How can a binder grip a protein surface where charged and polar side chains lie among small hydrophobic patches? It must cover the greasy parts while offering partners to any polar groups it takes out of water. That is the problem posed by this site, a set of strands and adjoining loops on hamster (Cricetinae) intestinal fatty acid-binding protein.

Target sequence: MAFDGTWKVDRNENYETIMEKMGVNLVKRKLGAHDNLKLTIKQEGNKFIIKESCRFRNIDVVFELGVNFDYTLADGTELNGTWSLEGNKLIAKFKRVDNGKELIDIWEISGSELIQTYIYEGVEAKRFFKKE

Starting nanobody (VHH): QVQLVESGGGLVQPRGSLRLSCAASGFTLSGYLVSWYRQAPGKEREMVSTISPSGRITNYSDSVKGRFTISRDNAKNTVYLHMNSLKPEDTAVYYCNAFYGFLEPWGQGTQVTVSS

This is the structural model for those sequences.
């Protein structure tokens, strides 16, 4: 499956800016910007199994396309949302439980990279991952 | 056929109480994140309270914390907003919003008026 594999973050664009917009404090923004995030992704039909590993946490995330689920960000922000596969892009629409504001998360493969795009309150950020 | 209907609004004295209901028809509300919003004349719509699908996570705006309680009864396909210690500044149209990723029905609203 196109997203399957182990992906390590290589670089970010506007990631600290979007974290600041979301209310993440300076210490956590610096930690997040240098978190050495690794994603191990396995797709089984409509089900995605993702191991998220970084300097300060390791979690397993499981979701099904089109099925609502809860997810807690590293800073403790509670999200509720759904993933959809649209063409070659995984697109999530989340709401923050604390303020009702929307967070969009888009994953796509471009050449040899996985590109993760976040959109929040008019700010767009990207994380670029290389396959290990 | 997919519908959210708010009810329970009305005129109430200060320090009074009301219970708002948000009932879903044409779909099952239990998987949805449900929020109450309110809009007073001349003001922007603001979030009041939110409850997760399971009911385990709730949140309240600072202006209503300690006075309002959100709850859900999934067997009745309904979410409630219990409003206590009401103040004139709580006067608004209250809207129910349900969210399931790419699906986001809204109710038409119910008026709450707190007289002085």
């Amino acid at each position: 499956m196109a997203f399957d594999g182990t992906w390590k973050v290589d670089r970010n664009e506007n990631y600290e800016t979007i974290m600041e917009k979301m209310g993440v404090n300076l210490v956590k923004r610096k930690l997040g910007a240098h978190d050495n995030l690794k994603l191990t992704i396995k797709q089984e039909g409509n089900k995605f199994i993702i191991k998220e590993s970084c300097r300060f946490r390791n979690i397993d995330v499981v979701f099904e396309l089109g099925v609502n689920f809860d997810y807690t960000l590293a800073d403790g922000t509670e999200l509720n949302g759904t993933w959809s596969l649209e063409g070659n892009k995984l697109i999530a629409k989340f709401k923050r439980v604390d303020n009702g504001k929307e967070l969009i998360d888009i994953w796509e493969i471009s050449g040899s990279e996985l590109i993760q795009t976040y959109i929040y309150e008019g700010v767009e950020a990207k994380r670029f991952f290389k396959k290990e | 056929q997919v519908q959210l209907v708010e009810s329970g609004g009305g005129l109430v004295q200060p320090r009074g109480s009301l219970r708002l209901s948000c009932a879903a028809s044409g779909f099952t509300l239990s998987g949805y994140l449900v929020s109450w919003y309110r809009q007073a004349p001349g003001k922007e719509r603001e979030m009041v309270s939110t409850i997760s699908p399971s009911g385990r996570i709730t949140n309240y705006s600072d202006s209503v914390k300690g006075r309002f309680t959100i709850s859900r009864d999934n067997a009745k396909n309904t979410v409630y907003l219990h409003m206590n210690s009401l103040k004139p500044e709580d006067t608004a149209v209250y809207y129910c919003n349900a969210f399931y990723g790419f699906l986001e029905p809204w109710g038409q609203g119910t008026q709450v008026t707190v007289s002085s």

Residues are numbered sequentially along each chain, not by an antibody scheme. Every structure and binding verdict here comes from computation, not experiment. Each design is compared with the reference, the best design so far.

## Design 1: L103->E

How would you describe the impact of L103->E on binding?

Positive, by prediction. Neither leucine nor glutamate at this CDR3 position keeps in touch with the target, so contacts do not explain the gain. The mutation is carried forward in the new reference.

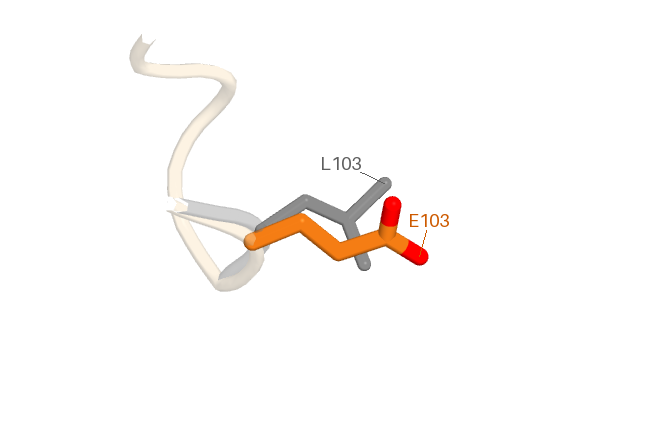
L103->E, with the old side chain gray and the new one orange; target residues, blue in close-ups, are too distant to appear. Throughout, dashed lines are the polar contacts of just the one model drawn; some don't hold up in repeat predictions, and the text doesn't count them.

## Design 2: N97->D

Would N97->D likely compromise the hold of the binder on the target?

Yes, the predicted hold is far weaker. In CDR3, N97 hydrogen-bonds to target K95. Aspartate might seem a natural partner for lysine, yet the variant cannot be placed reliably. Binder E104 already pairs with that lysine, so another negative charge may be unwelcome.

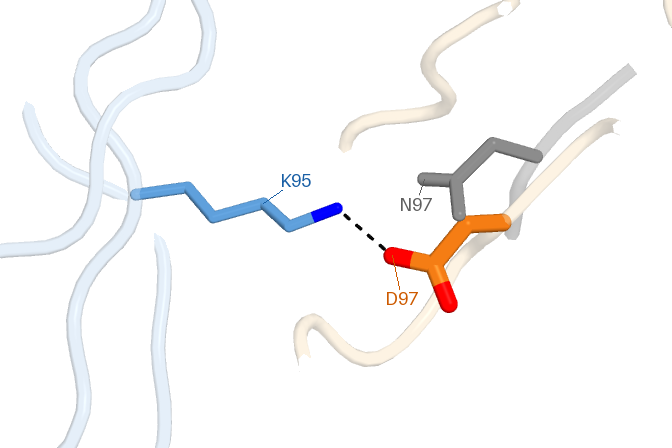
N97->D beside target K95.

## Design 3: Y100->W

Compare the Y100->W variant with the reference: which is expected to bind more tightly?

The reference, by far. Y100 in CDR3 rests against target V67 and N68 and hydrogen-bonds to the latter's backbone. With tryptophan, no convincing binding arrangement emerges. The larger ring may be unable to reproduce that fit and bond.

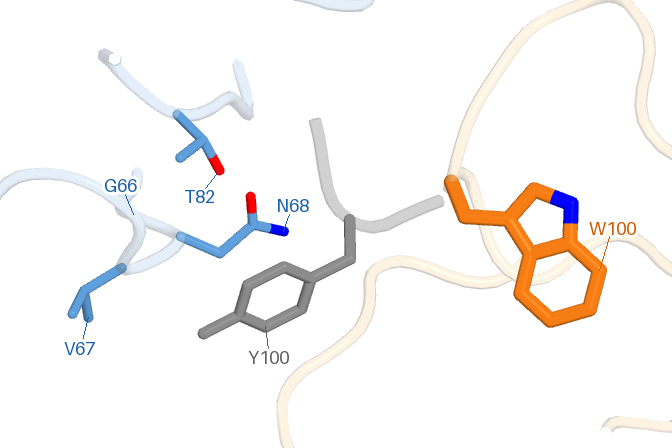
Y100->W overlaid on the reference pose, with target G66, V67, N68 and T82.

## Design 4: Y100->F

What impact would Y100->F have on binding?

A strongly negative one, as computed. Phenylalanine keeps the ring that meets target V67 and N68, but the binder's placement becomes uncertain. Only the hydroxyl is removed, which suggests that its bond to the target backbone matters.

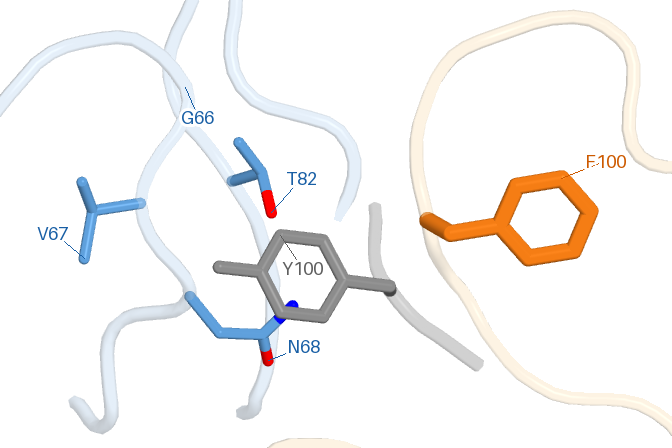
Y100->F near target G66, V67, N68 and T82.

## Design 5: L33->A

Is L33->A likely to loosen the binder's grip?

Yes, severely, according to the prediction. L33 in CDR1 lies against target N80 and K95, whereas the alanine variant has no well-defined position on the target. Even polar side chains offer carbon surface to cover, and alanine is probably too short to reach it.

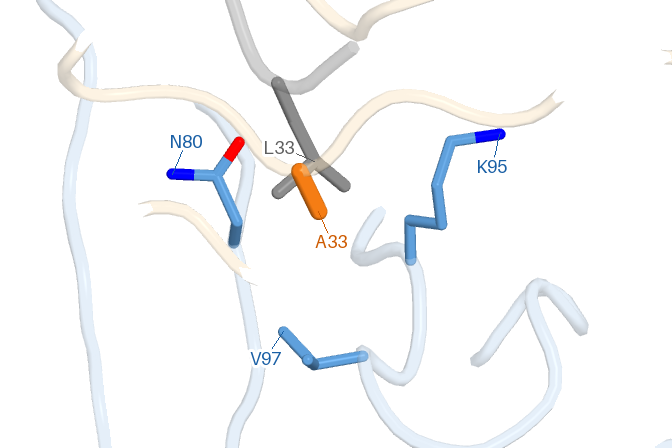
L33->A with target N80, K95 and V97.

## Design 6: F102->E

Which is predicted to bind more tightly, the F102->E variant or the reference?

The reference, by a wide margin. F102 in CDR3 spreads across target T82, S84, I91 and K93. Glutamate yields no dependable complex despite the nearby lysine, suggesting that this patch prefers a broad nonpolar cover to an opposite charge.

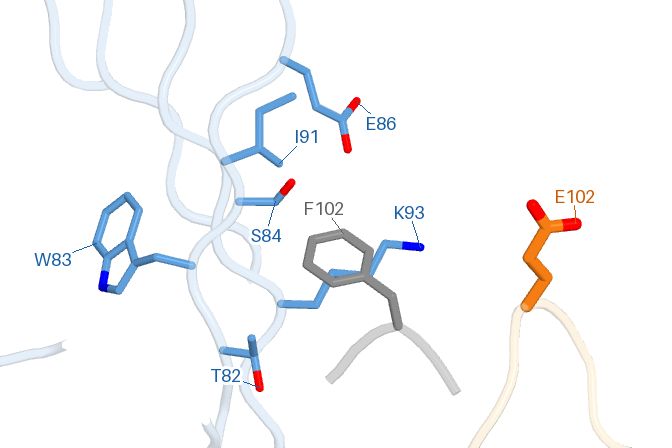
F102->E overlaid on the reference pose, with target residues including T82, S84, I91 and K93.

## Design 7: F102->G

How would F102->G affect binding?

Very negatively, in the model. Glycine keeps none of the ring's contacts with the target strands, and binder F99 also parts from target F94. Removing the side chain probably leaves the patch bare and makes CDR3 more flexible.

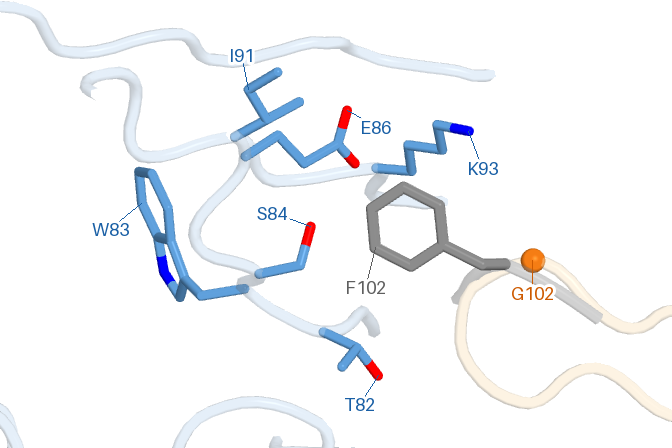
F102->G facing target T82, S84, I91 and K93.

## Design 8: T50->I

Would T50->I compromise the hold on the target?

Unlikely; the hold is predicted to tighten. Both residues at this CDR2 position touch target V97, but isoleucine keeps threonine's branched shape while replacing its hydroxyl with hydrocarbon, plausibly a better match for valine. Binder N59 also gains a hydrogen bond to the target V97 backbone, and binder F102 reaches target A92. This design, carrying L103->E + T50->I, becomes the reference.

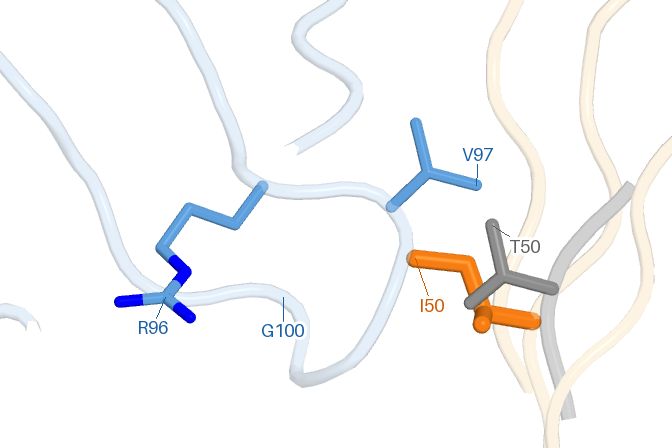
T50->I with target R96, V97 and G100.

## Design 9: F99->Y

Compare the F99->Y variant with the reference: which binds more tightly?

The reference is predicted to bind far better. F99 in CDR3 nestles against target G81, F94 and K95, while its backbone hydrogen-bonds to target N68. Tyrosine leaves the binding geometry unresolved, perhaps because its hydroxyl finds neither room nor a partner.

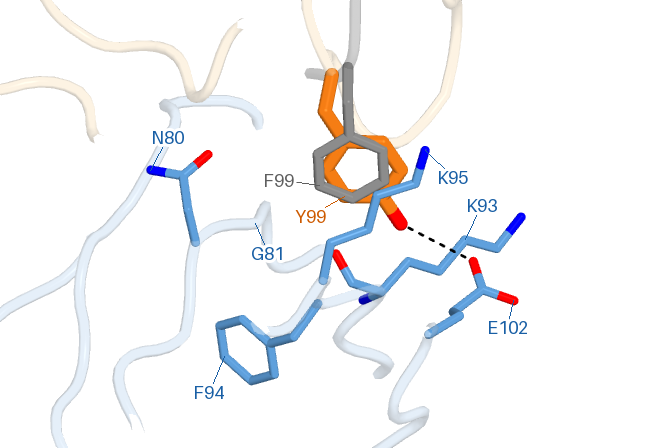
F99->Y among target residues including G81, F94 and K95.

## Design 10: I50->L

How would you describe the effect of I50->L on binding?

Sharply negative, by prediction. Leucine still touches target V97, but binder L33 loses contact with target K95. Greasiness alone seems insufficient: branching close to the backbone, shared by threonine and isoleucine, may help seat the neighbouring residues.

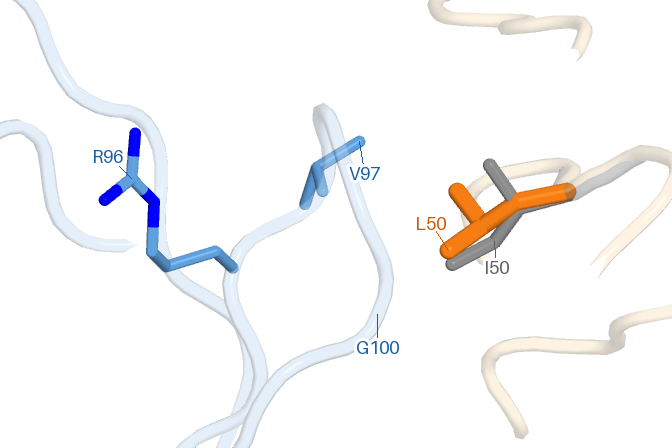
I50->L with target R96, V97 and G100.

## Design 11: F102->M

Would F102->M likely weaken the binder's hold?

Yes, the computed hold weakens greatly. The ring covers target T82, S84, I91, A92 and K93, whereas methionine only grazes target E86 and K93. A new hydrogen bond from the binder's G101 backbone to target T82 does not compensate. A flexible chain appears to be a poor substitute for a flat ring.

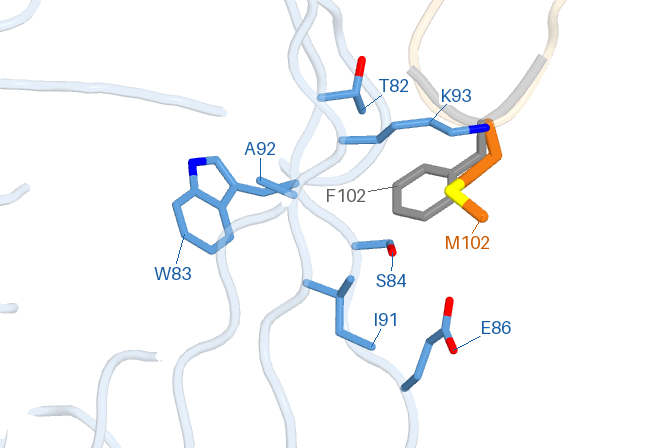
F102->M near target T82, S84, E86, I91 and K93.

## Design 12: Y100->D

Which should bind more tightly, the Y100->D variant or the reference?

The reference, with a large predicted lead. Aspartate hydrogen-bonds through its own backbone to target N68 and T82 but gives up tyrosine's packing against target V67 and N68. Binder F99 and G101 lose their backbone bonds to target N68, and binder F102 trades target I91 for G66. The loop appears to settle differently.

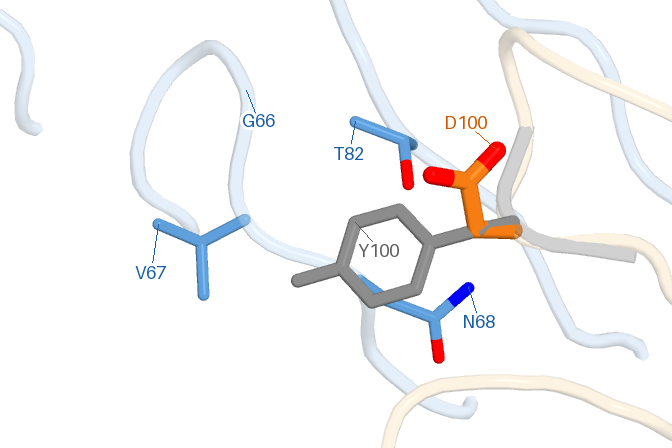
Y100->D with target G66, V67, N68 and T82.

## Design 13: Y100->T

What would Y100->T do to binding?

It is expected to harm it badly. No trustworthy complex emerges to replace tyrosine's contacts with target V67 and N68. Threonine has a hydroxyl, but this position seems to need one presented at the end of a ring.

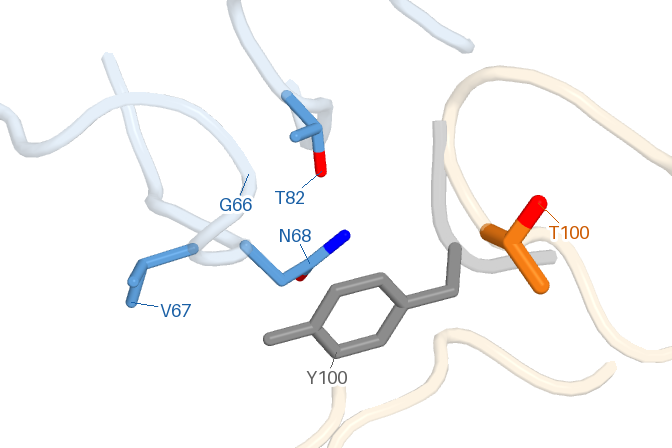
Y100->T beside target G66, V67, N68 and T82.

## Design 14: N97->G

Is N97->G likely to compromise the grip on the target?

Yes, the modelled grip is much poorer. The hydrogen bond to target K95 disappears, and glycine makes no lasting contact, although binder I50 now touches target N99. Taken with the aspartate result, this points to a preference for a neutral hydrogen-bonding side chain.

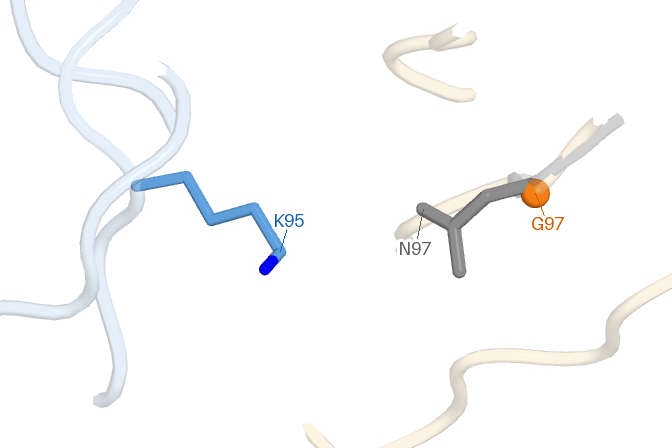
N97->G beside target K95.

## Design 15: N59->F

Set the N59->F variant against the reference: which binds more tightly?

The predictions strongly favor the reference. N59 in CDR2 hydrogen-bonds to the backbone of target V97 and leans on target D98. With phenylalanine, the binder's position is in doubt. The ring cannot make that bond and probably suits the acidic neighbour poorly.

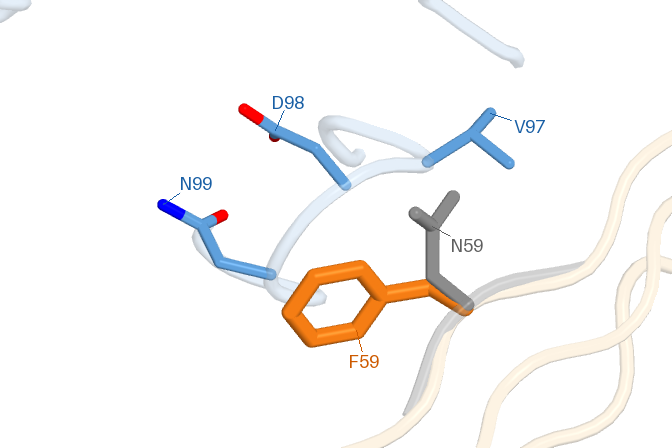
N59->F overlaid on the reference pose, with target V97, D98 and N99.

## Design 16: E104->H

How would you describe the impact of E104->H on binding?

Strongly negative, as computed. E104 in CDR3 forms a salt bridge with target K95, and the histidine variant finds no convincing fit. Histidine is mostly uncharged at neutral pH, so lost attraction is a plausible cause.

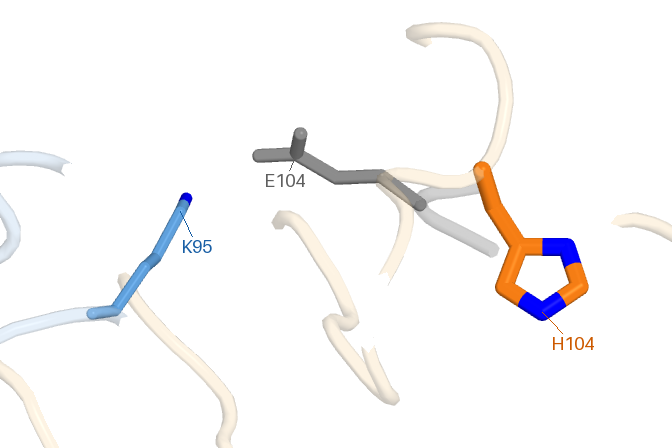
E104->H beside target K95.

## What the target wants

The best design carries L103->E + T50->I. It is predicted to bind far better than the starting nanobody, and its interface is modelled with confidence.

Final sequence: QVQLVESGGGLVQPRGSLRLSCAASGFTLSGYLVSWYRQAPGKEREMVSIISPSGRITNYSDSVKGRFTISRDNAKNTVYLHMNSLKPEDTAVYYCNAFYGFEEPWGQGTQVTVSS

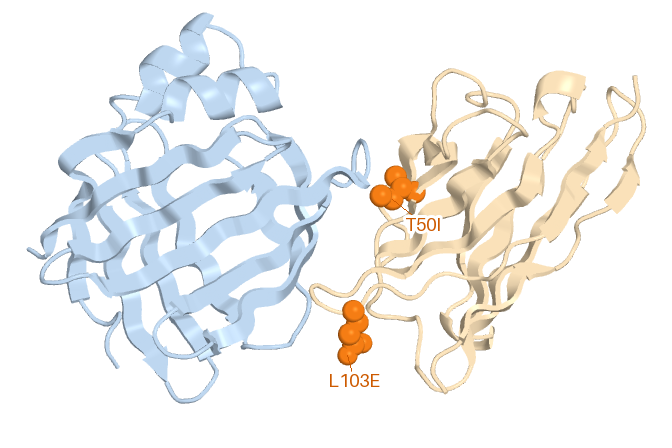
The final complex, with the target pale blue, the binder pale orange and the side chains from L103->E + T50->I as orange spheres.

The predictions favor an aromatic CDR3: phenylalanine at 99 against target G81, F94 and K95, tyrosine at 100 against target V67 and N68, and phenylalanine at 102 across the strands bearing target T82 and I91. Around target K95, they favor the binder's nonpolar L33, neutral amide N97 and acidic E104. At target V97, they favor binder I50 for packing and binder N59 for a bond to the target backbone. Glutamate is preferred to leucine at binder position 103, for reasons the contacts do not reveal.

The same predictions advise against trimming these contact side chains, altering the charges that meet target K95, or replacing binder N59 with a greasy ring. Even conservative swaps call for caution, since adding a ring hydroxyl at binder position 99, removing one at 100 or moving a branch at 50 each carries a large predicted cost.